# Designing a minibinder against a DUF3788 protein

The target is a DUF3788 domain-containing protein from Eubacteriales.

Target sequence: MYERMLIKEVQPSMEDIFSTIGKEGEKHWKILDEFFRSSYDIEAEIRFPFGNSYGWGVRYRHRSKTLCYMFPENGAFTVFFQIGKQEVARVLEKLADFLPRTVEIWEKRYPCGEGGWLYYRVLKPEEINDIKELIKFKKKPVR

Starting binder: NIMTFYELALEVEQLIKDGLSKKEGYDYVEKSAKKIARENPDFDMDNTDEYHDFVNEWIDDWFAQ

Modelled complex:
């Protein structure tokens, strides 16, 4: 369930990724991909960044700044990103506006300073709006 | 693995609170990430680079105000 793509020697194509995450996952992924590309100067690369704990993912960078990784899984994908000290106040101001699941993910983050590392598995389309907001806290859209 | 690099981020946070400069932080992360990559056969240079980027981003945020 939600198995990652763990064979380092076999780099997936985007078609392999979409097949793995399924039709609903593909729709969610493409909405986020379109948001990234329309909002930032995006470089997206298929990478094996953190060993067998995470497997293959797609790194979304704005110029030299990593916005997130998206890790395909059997039937879904997880968005992995960091919220730093400068962004925490914005997150806290918006907590009441986020979905309960977004608040739970924030509360269960891996804490680092006042912020931390968030792992957001996308299961429903309404969650995408909260992910977009969190990414905008990290980096203000350039368009 | 990711837990080891998370522990590095916590360690760097404490060193910066104790007076480590921004440049010293970058140097510490680079040295430590290379050591972690050498000691963990599941990692390669790409893993080091990406984790290096995450921890350096945190350093940048700390010194930005």
């Amino acid at each position: 369930m939600y198995e990652r793509m763990l064979i380092k020697e076999v780099q997936p194509s985007m078609e392999d990724i979409f097949s793995t995450i399924g039709k609903e996952g593909e729709k969610h992924w493409k909405i986020l991909d379109e948001f990234f590309r329309s909002s930032y100067d995006i470089e997206a690369e298929i990478r094996f960044p953190f060993g067998n704990s995470y497997g293959w993912g797609v790194r979304y960078r704005h110029r030299s700044k990593t916005l997130c990784y998206m890790f395909p899984e059997n039937g879904a994908f997880t968005v992995f990103f960091q919220i730093g000290k400068q962004e925490v106040a914005r997150v806290l101001e918006k907590l009441a506006d986020f979905l309960p699941r977004t608040v739970e993910i924030w509360e269960k983050r891996y804490p680092c300073g006042e912020g931390g590392w968030l792992y957001y598995r996308v299961l429903k389309p309404e969650e995408i709006n909260d992910i977009k907001e969190l990414i905008k806290f990290k980096k203000k859209p350039v368009r | 693995n990711i837990m080891t690099f998370y522990e590095l981020a916590l360690e760097v946070e404490q060193l910066i609170k104790d007076g480590l400069s921004k440049k010293e932080g970058y140097d510490y992360v680079e040295k430590s990430a290379k050591k972690i990559a050498r000691e963990n056969p599941d990692f390669d240079m790409d893993n080091t680079d990406e984790y290096h980027d995450f921890v350096n981003e945190w350093i940048d945020d700390w010194f930005a105000q």

All structures and outcomes here come from computation, not experiment.

## Helices 1 and 3

Problem 1. After the L10Q replacement, is the binder predicted to attach better?

Solution. No, about as before. Binder Leu10 rests against target Cys112, whereas glutamine finds no lasting partner. The starting design remains the template, the best design so far, on which each round builds.

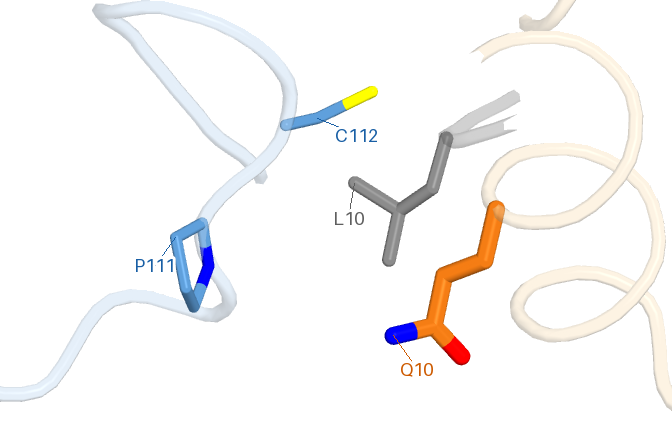
L10Q near target Pro111 and Cys112, with the old side chain gray, the new one orange and target residues blue. In every panel, a dashed line is a polar contact in that particular model; a bond that most other predictions lack is treated as absent in the text.

Problem 2. True or false: with A9E/D61N, predicted binding falls below the template's.

Solution. True. Binder Ala9 grazes target Cys112 and Trp117, and binder Asp61 lies against target Gly84. The variant cannot be placed reliably, and neither replacement can be blamed alone.

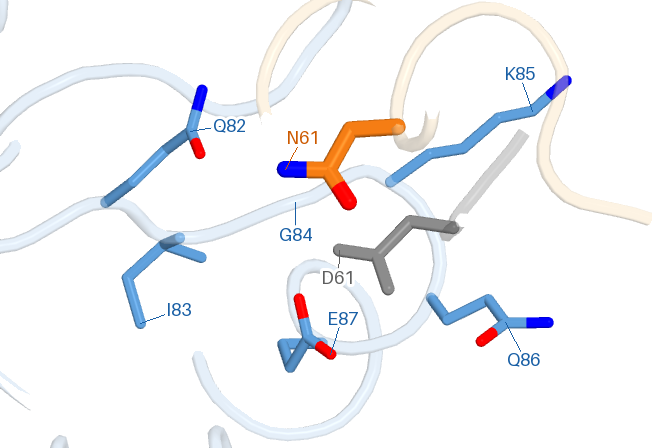
D61N beside target Gly84, Lys85, Gln86 and Glu87.

Problem 3. Does the D53E variant hold the target more tightly?

Solution. Seemingly not; its modelled grip stays similar. Both acids form a salt bridge with target Arg61. The longer glutamate adds hydrogen bonds to target Thr66, without evident benefit.

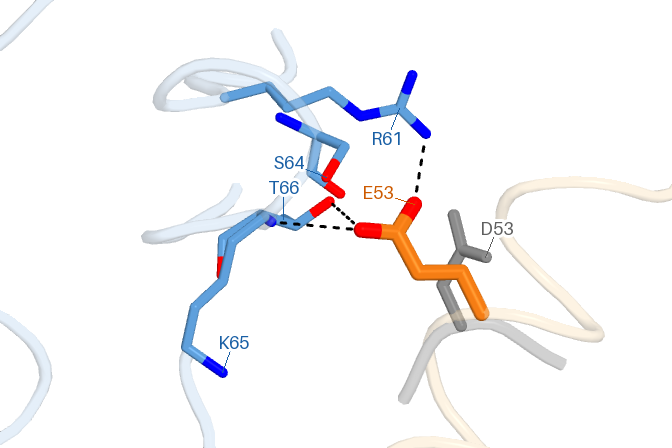
D53E with target Arg61 and Thr66.

Problem 4. Would E50K tighten or loosen the predicted grip?

Solution. Loosen it. Binder Glu50 forms salt bridges with target Arg47 and Arg59. With lysine, no convincing complex emerges, probably because a positive charge now faces those arginines.

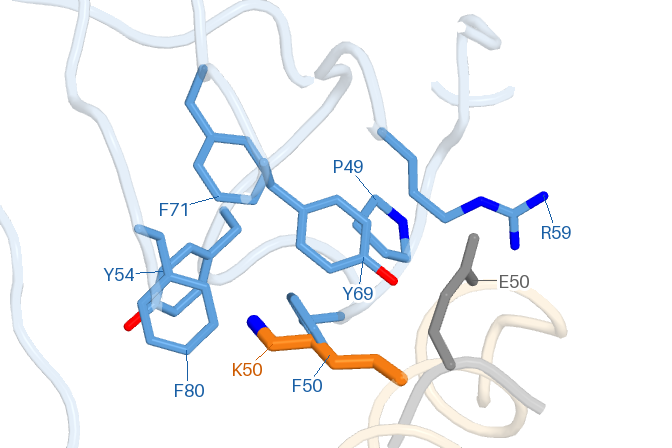
E50K laid onto the earlier pose, near target Phe50, Arg59 and Tyr69.

Problem 5. After D46L/D61G, does computed binding go down?

Solution. Yes. Binder Asp46 has no consistent partner, while binder Asp61 meets target Gly84. The variant's placement is uncertain. Glycine may destabilize helix 3, but its effect is not isolated.

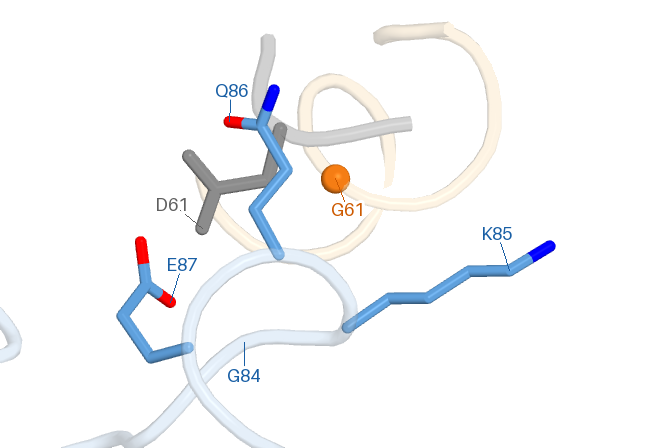
D61G beside target Gly84 through Glu87.

## The aromatic face and the binder's ends

Problem 6. Is the binder expected to attach better after Q65L?

Solution. No, much as before. Binder Gln65 only brushes target Lys85 and Gln86, and leucine brushes just the latter, so little seems at stake.

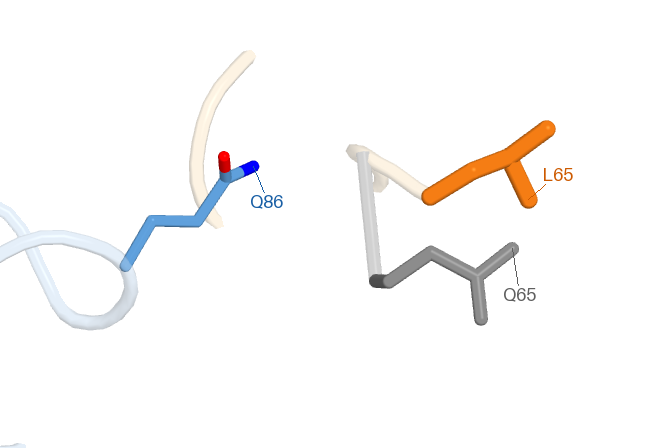
Q65L near target Gln86.

Problem 7. True or false: F54L weakens predicted binding.

Solution. False; it stays about level. Binder Phe54 nestles against target Phe50, Tyr69, Phe80 and Gln82. Leucine retains only the phenylalanines, but gains elsewhere may compensate, including a salt bridge from binder Asp53 to target Arg59.

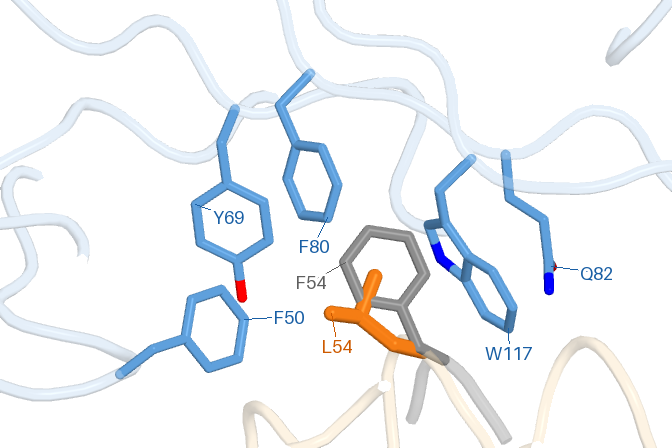
F54L among target Phe50, Tyr69, Phe80 and Gln82.

Problem 8. Does the Y6K variant hold on more tightly?

Solution. Seemingly not; its computed grip loosens. Binder Tyr6 presses against target Tyr110, Pro111 and Trp117 and hydrogen-bonds to that proline's backbone. Lysine yields no dependable arrangement, suggesting that a flexible, positive side chain suits this site poorly.

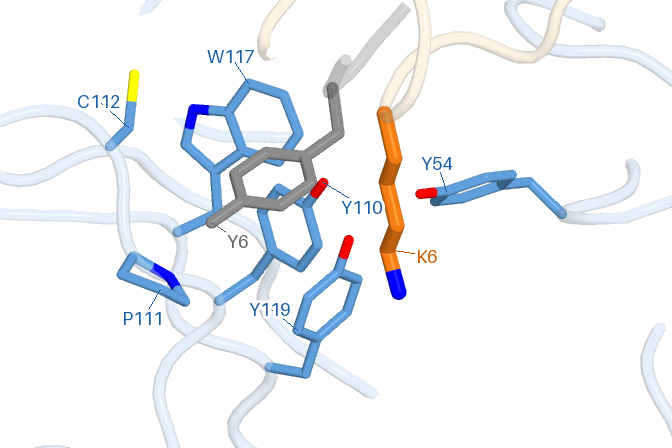
Y6K among target Tyr110, Pro111 and Trp117.

Problem 9. Would N1A tighten or loosen the modelled grip?

Solution. Neither, likely. Binder Asn1 hardly reaches target Ser53, and alanine makes no lasting contact.

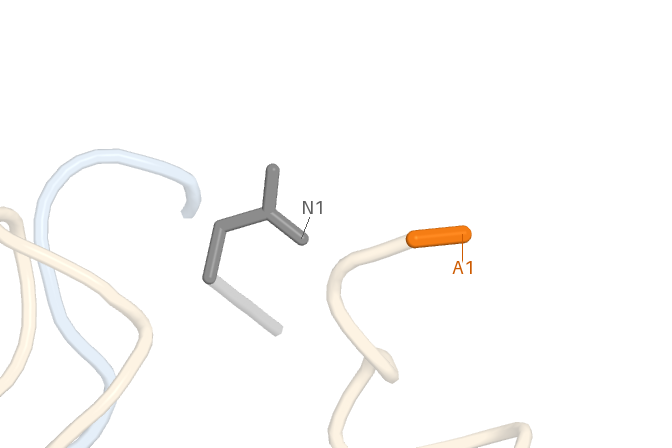
N1A, with the old binder laid onto the new pose and no target residue close enough to draw.

Problem 10. Does predicted binding drop after N1T?

Solution. No, it stays level. Threonine also gives up the faint touch on target Ser53, suggesting that this terminus contributes little.

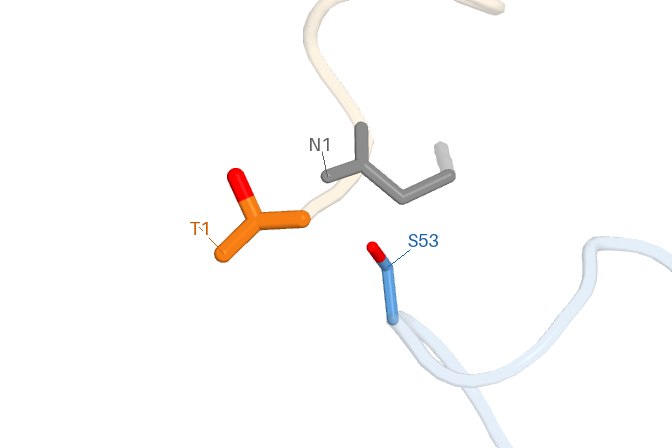
N1T near target Ser53, with the old binder laid onto the new pose.

Problem 11. Is attachment predicted to improve with W62M?

Solution. No, it is about the same. Binder Trp62 and the methionine both merely skim target Lys85. The template is still the starting design.

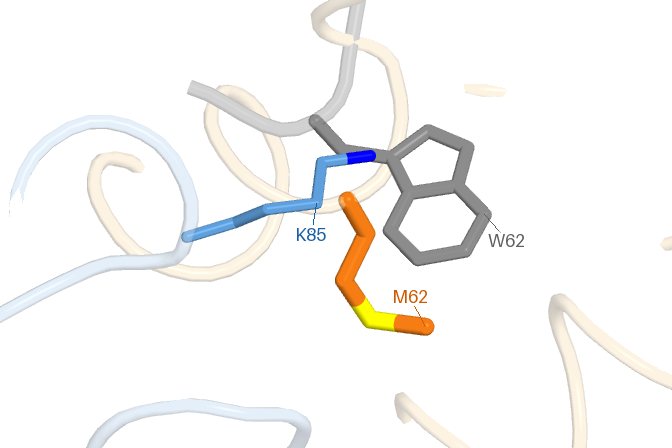
W62M beside target Lys85.

## The target's arginines and neighboring rings

Problem 12. True or false: with E50D, the binder is expected to bind less well than the template.

Solution. False; predicted binding improves. Aspartate keeps the salt bridges to target Arg47 and Arg59 and the surrounding packing, and adds a hydrogen bond to target Tyr69. Given the lysine result, the site seems to favor negative charge, with the shorter acid fitting better. E50D enters the template.

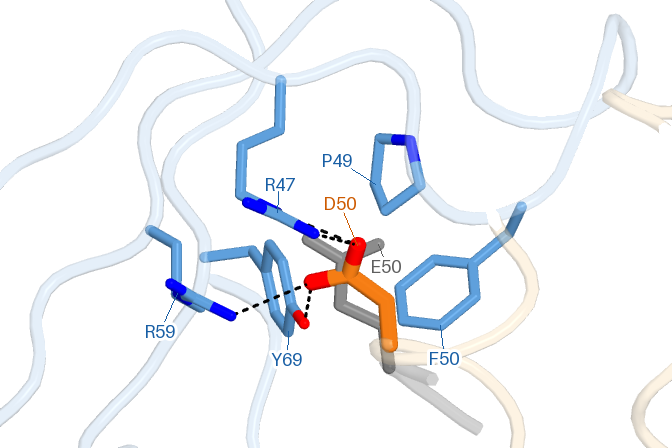
E50D with target Arg47, Arg59 and Tyr69.

Problem 13. Does the F5P/E57I variant hold the target more tightly?

Solution. Seemingly yes, by prediction. Binder Pro5 keeps phenylalanine's contacts with target Phe50 and Trp117 but loses target Tyr54. Binder Ile57 gives up glutamate's hydrogen bond to target Gln82 and salt bridge with target Lys138. These losses do not explain the gain, though shifts elsewhere might, such as a new salt bridge from binder Asp49 to target Arg59. Both replacements are carried forward, with neither credited alone.

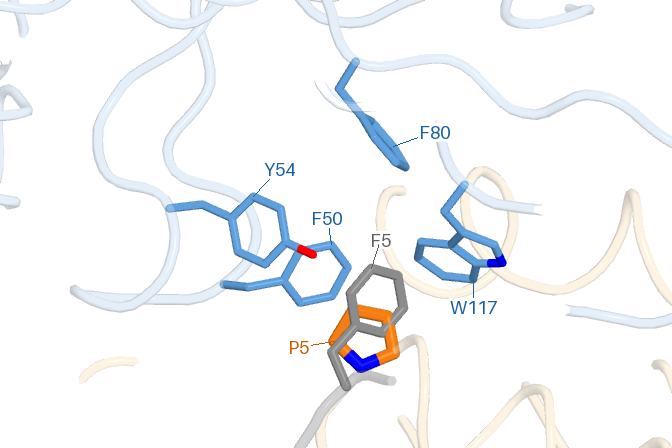
F5P among target Phe50, Tyr54, Phe80 and Trp117.

Problem 14. Would A9Q/D46Q tighten or loosen the computed grip?

Solution. Loosen it greatly. In this template, binder Asp46 forms a salt bridge with target Arg47, while binder Ala9 lightly touches target Cys112 and Trp117. The variant has no reliable placement. Lost charge, crowding at binder position 9, or both could be responsible.

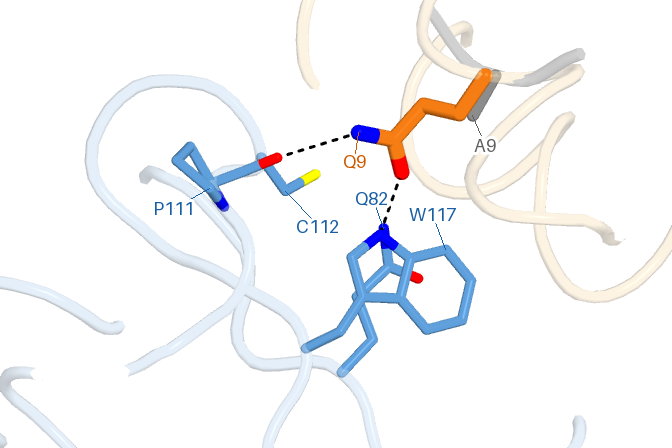
A9Q near target Cys112 and Trp117.

Problem 15. After Y6E, does predicted binding go down?

Solution. No, it goes up. Glutamate loses tyrosine's contacts with target Pro111 but stays against target Tyr110 and Trp117, reaches target Phe80, and hydrogen-bonds to target Tyr54 and Tyr119. A carboxylate can accept bonds from those hydroxyls, whereas lysine's charged tip cannot, which may explain their opposite outcomes. Y6E joins the template.

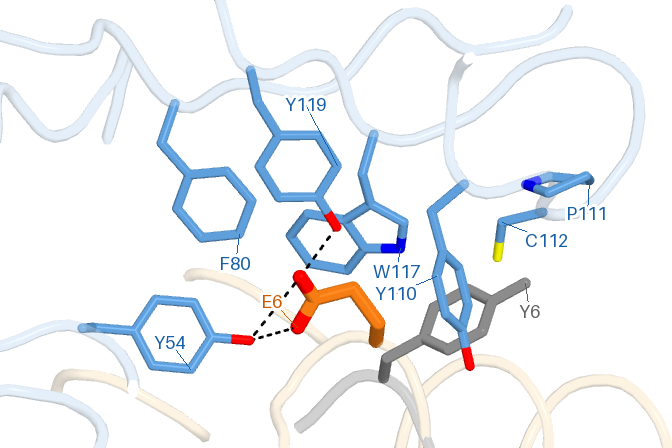
Y6E among target Tyr54, Tyr110, Trp117 and Tyr119.

## The rim around target Lys85

Problem 16. Is the binder predicted to attach better after N47Q/D61N?

Solution. No, less well. Binder Gln47 keeps the hydrogen bond to target Phe48's backbone and adds one to target Lys8. Binder Asn61 turns a like-charge encounter with target Glu87 into a hydrogen bond. These apparent gains do not explain the decline. Lost packing may contribute, between binder Ile57 and target Gln82 and between binder Trp62 and target Cys112.

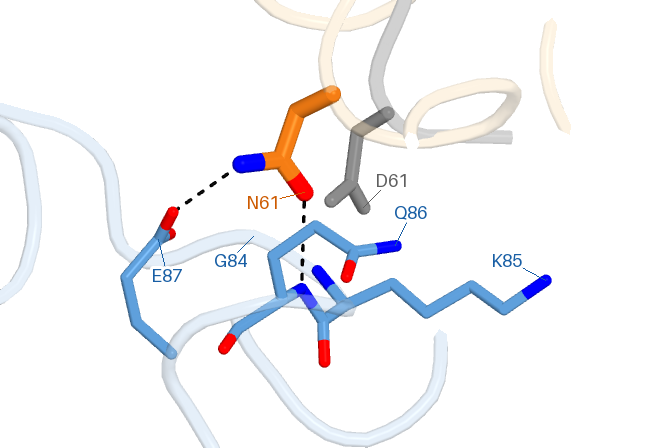
D61N with target Gly84, Lys85, Gln86 and Glu87.

Problem 17. True or false: with W62Y, modelled binding falls short of the template's.

Solution. True, by a wide margin. Binder Trp62 now rests on target Cys112, and its backbone hydrogen-bonds to target Lys85. Tyrosine only grazes that lysine, and binder Phe54 loses contact with target Phe50. Methionine's neutral result comes from a template where this position is scarcely engaged, so tryptophan's value probably depends on context.

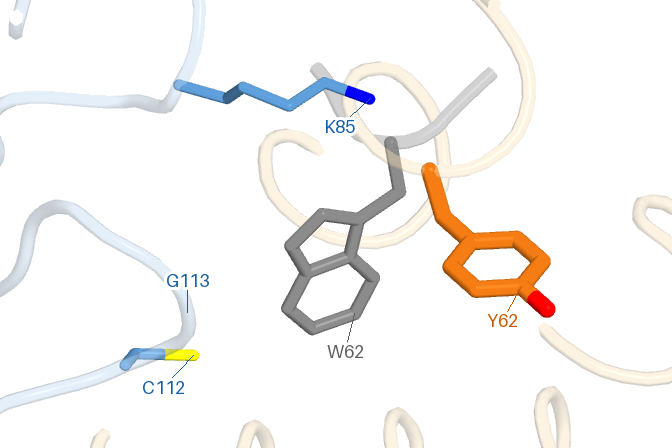
W62Y near target Lys85, Cys112 and Gly113.

## What the target wants

The best design carries F5P/Y6E/E50D/E57I and is predicted to bind far better than the start, with a confidently modelled interface.

Best design: NIMTPEELALEVEQLIKDGLSKKEGYDYVEKSAKKIARENPDFDMDNTDDYHDFVNIWIDDWFAQ

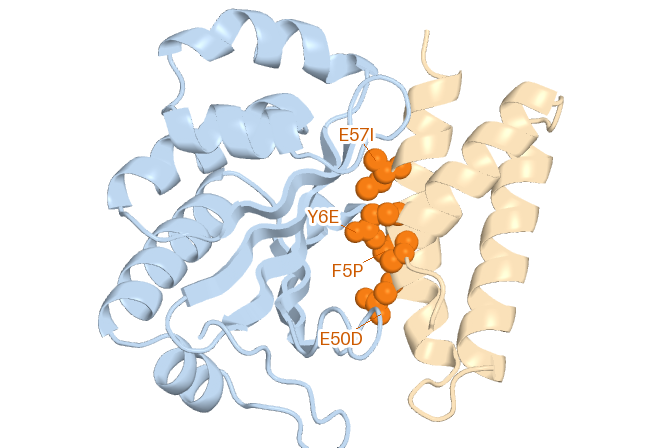
The whole complex, with the target pale blue, the binder pale orange and side chains that differ from the start as orange spheres.

The predictions favor acids at two binder positions: Asp50, facing target Arg47, Arg59 and Tyr69, and Glu6, reaching target Tyr54 and Tyr119. Either acid at binder position 53 pairs with target Arg61. Binder Phe43, Phe54 and Trp58 supply hydrophobic packing, although leucine is tolerated at 54 in the starting design. Binder Pro5 and Ile57 are favored as a pair, and binder Trp62 is preferred over tyrosine once it engages the target.

The predictions disfavor lysine at binder positions 6 and 50. They also suggest keeping binder Ala9, Asp46, Asn47 and Asp61, though that evidence comes only from paired replacements. The replacements tried at the binder's termini make little difference, and extra hydrogen bonds alone do not ensure stronger predicted binding.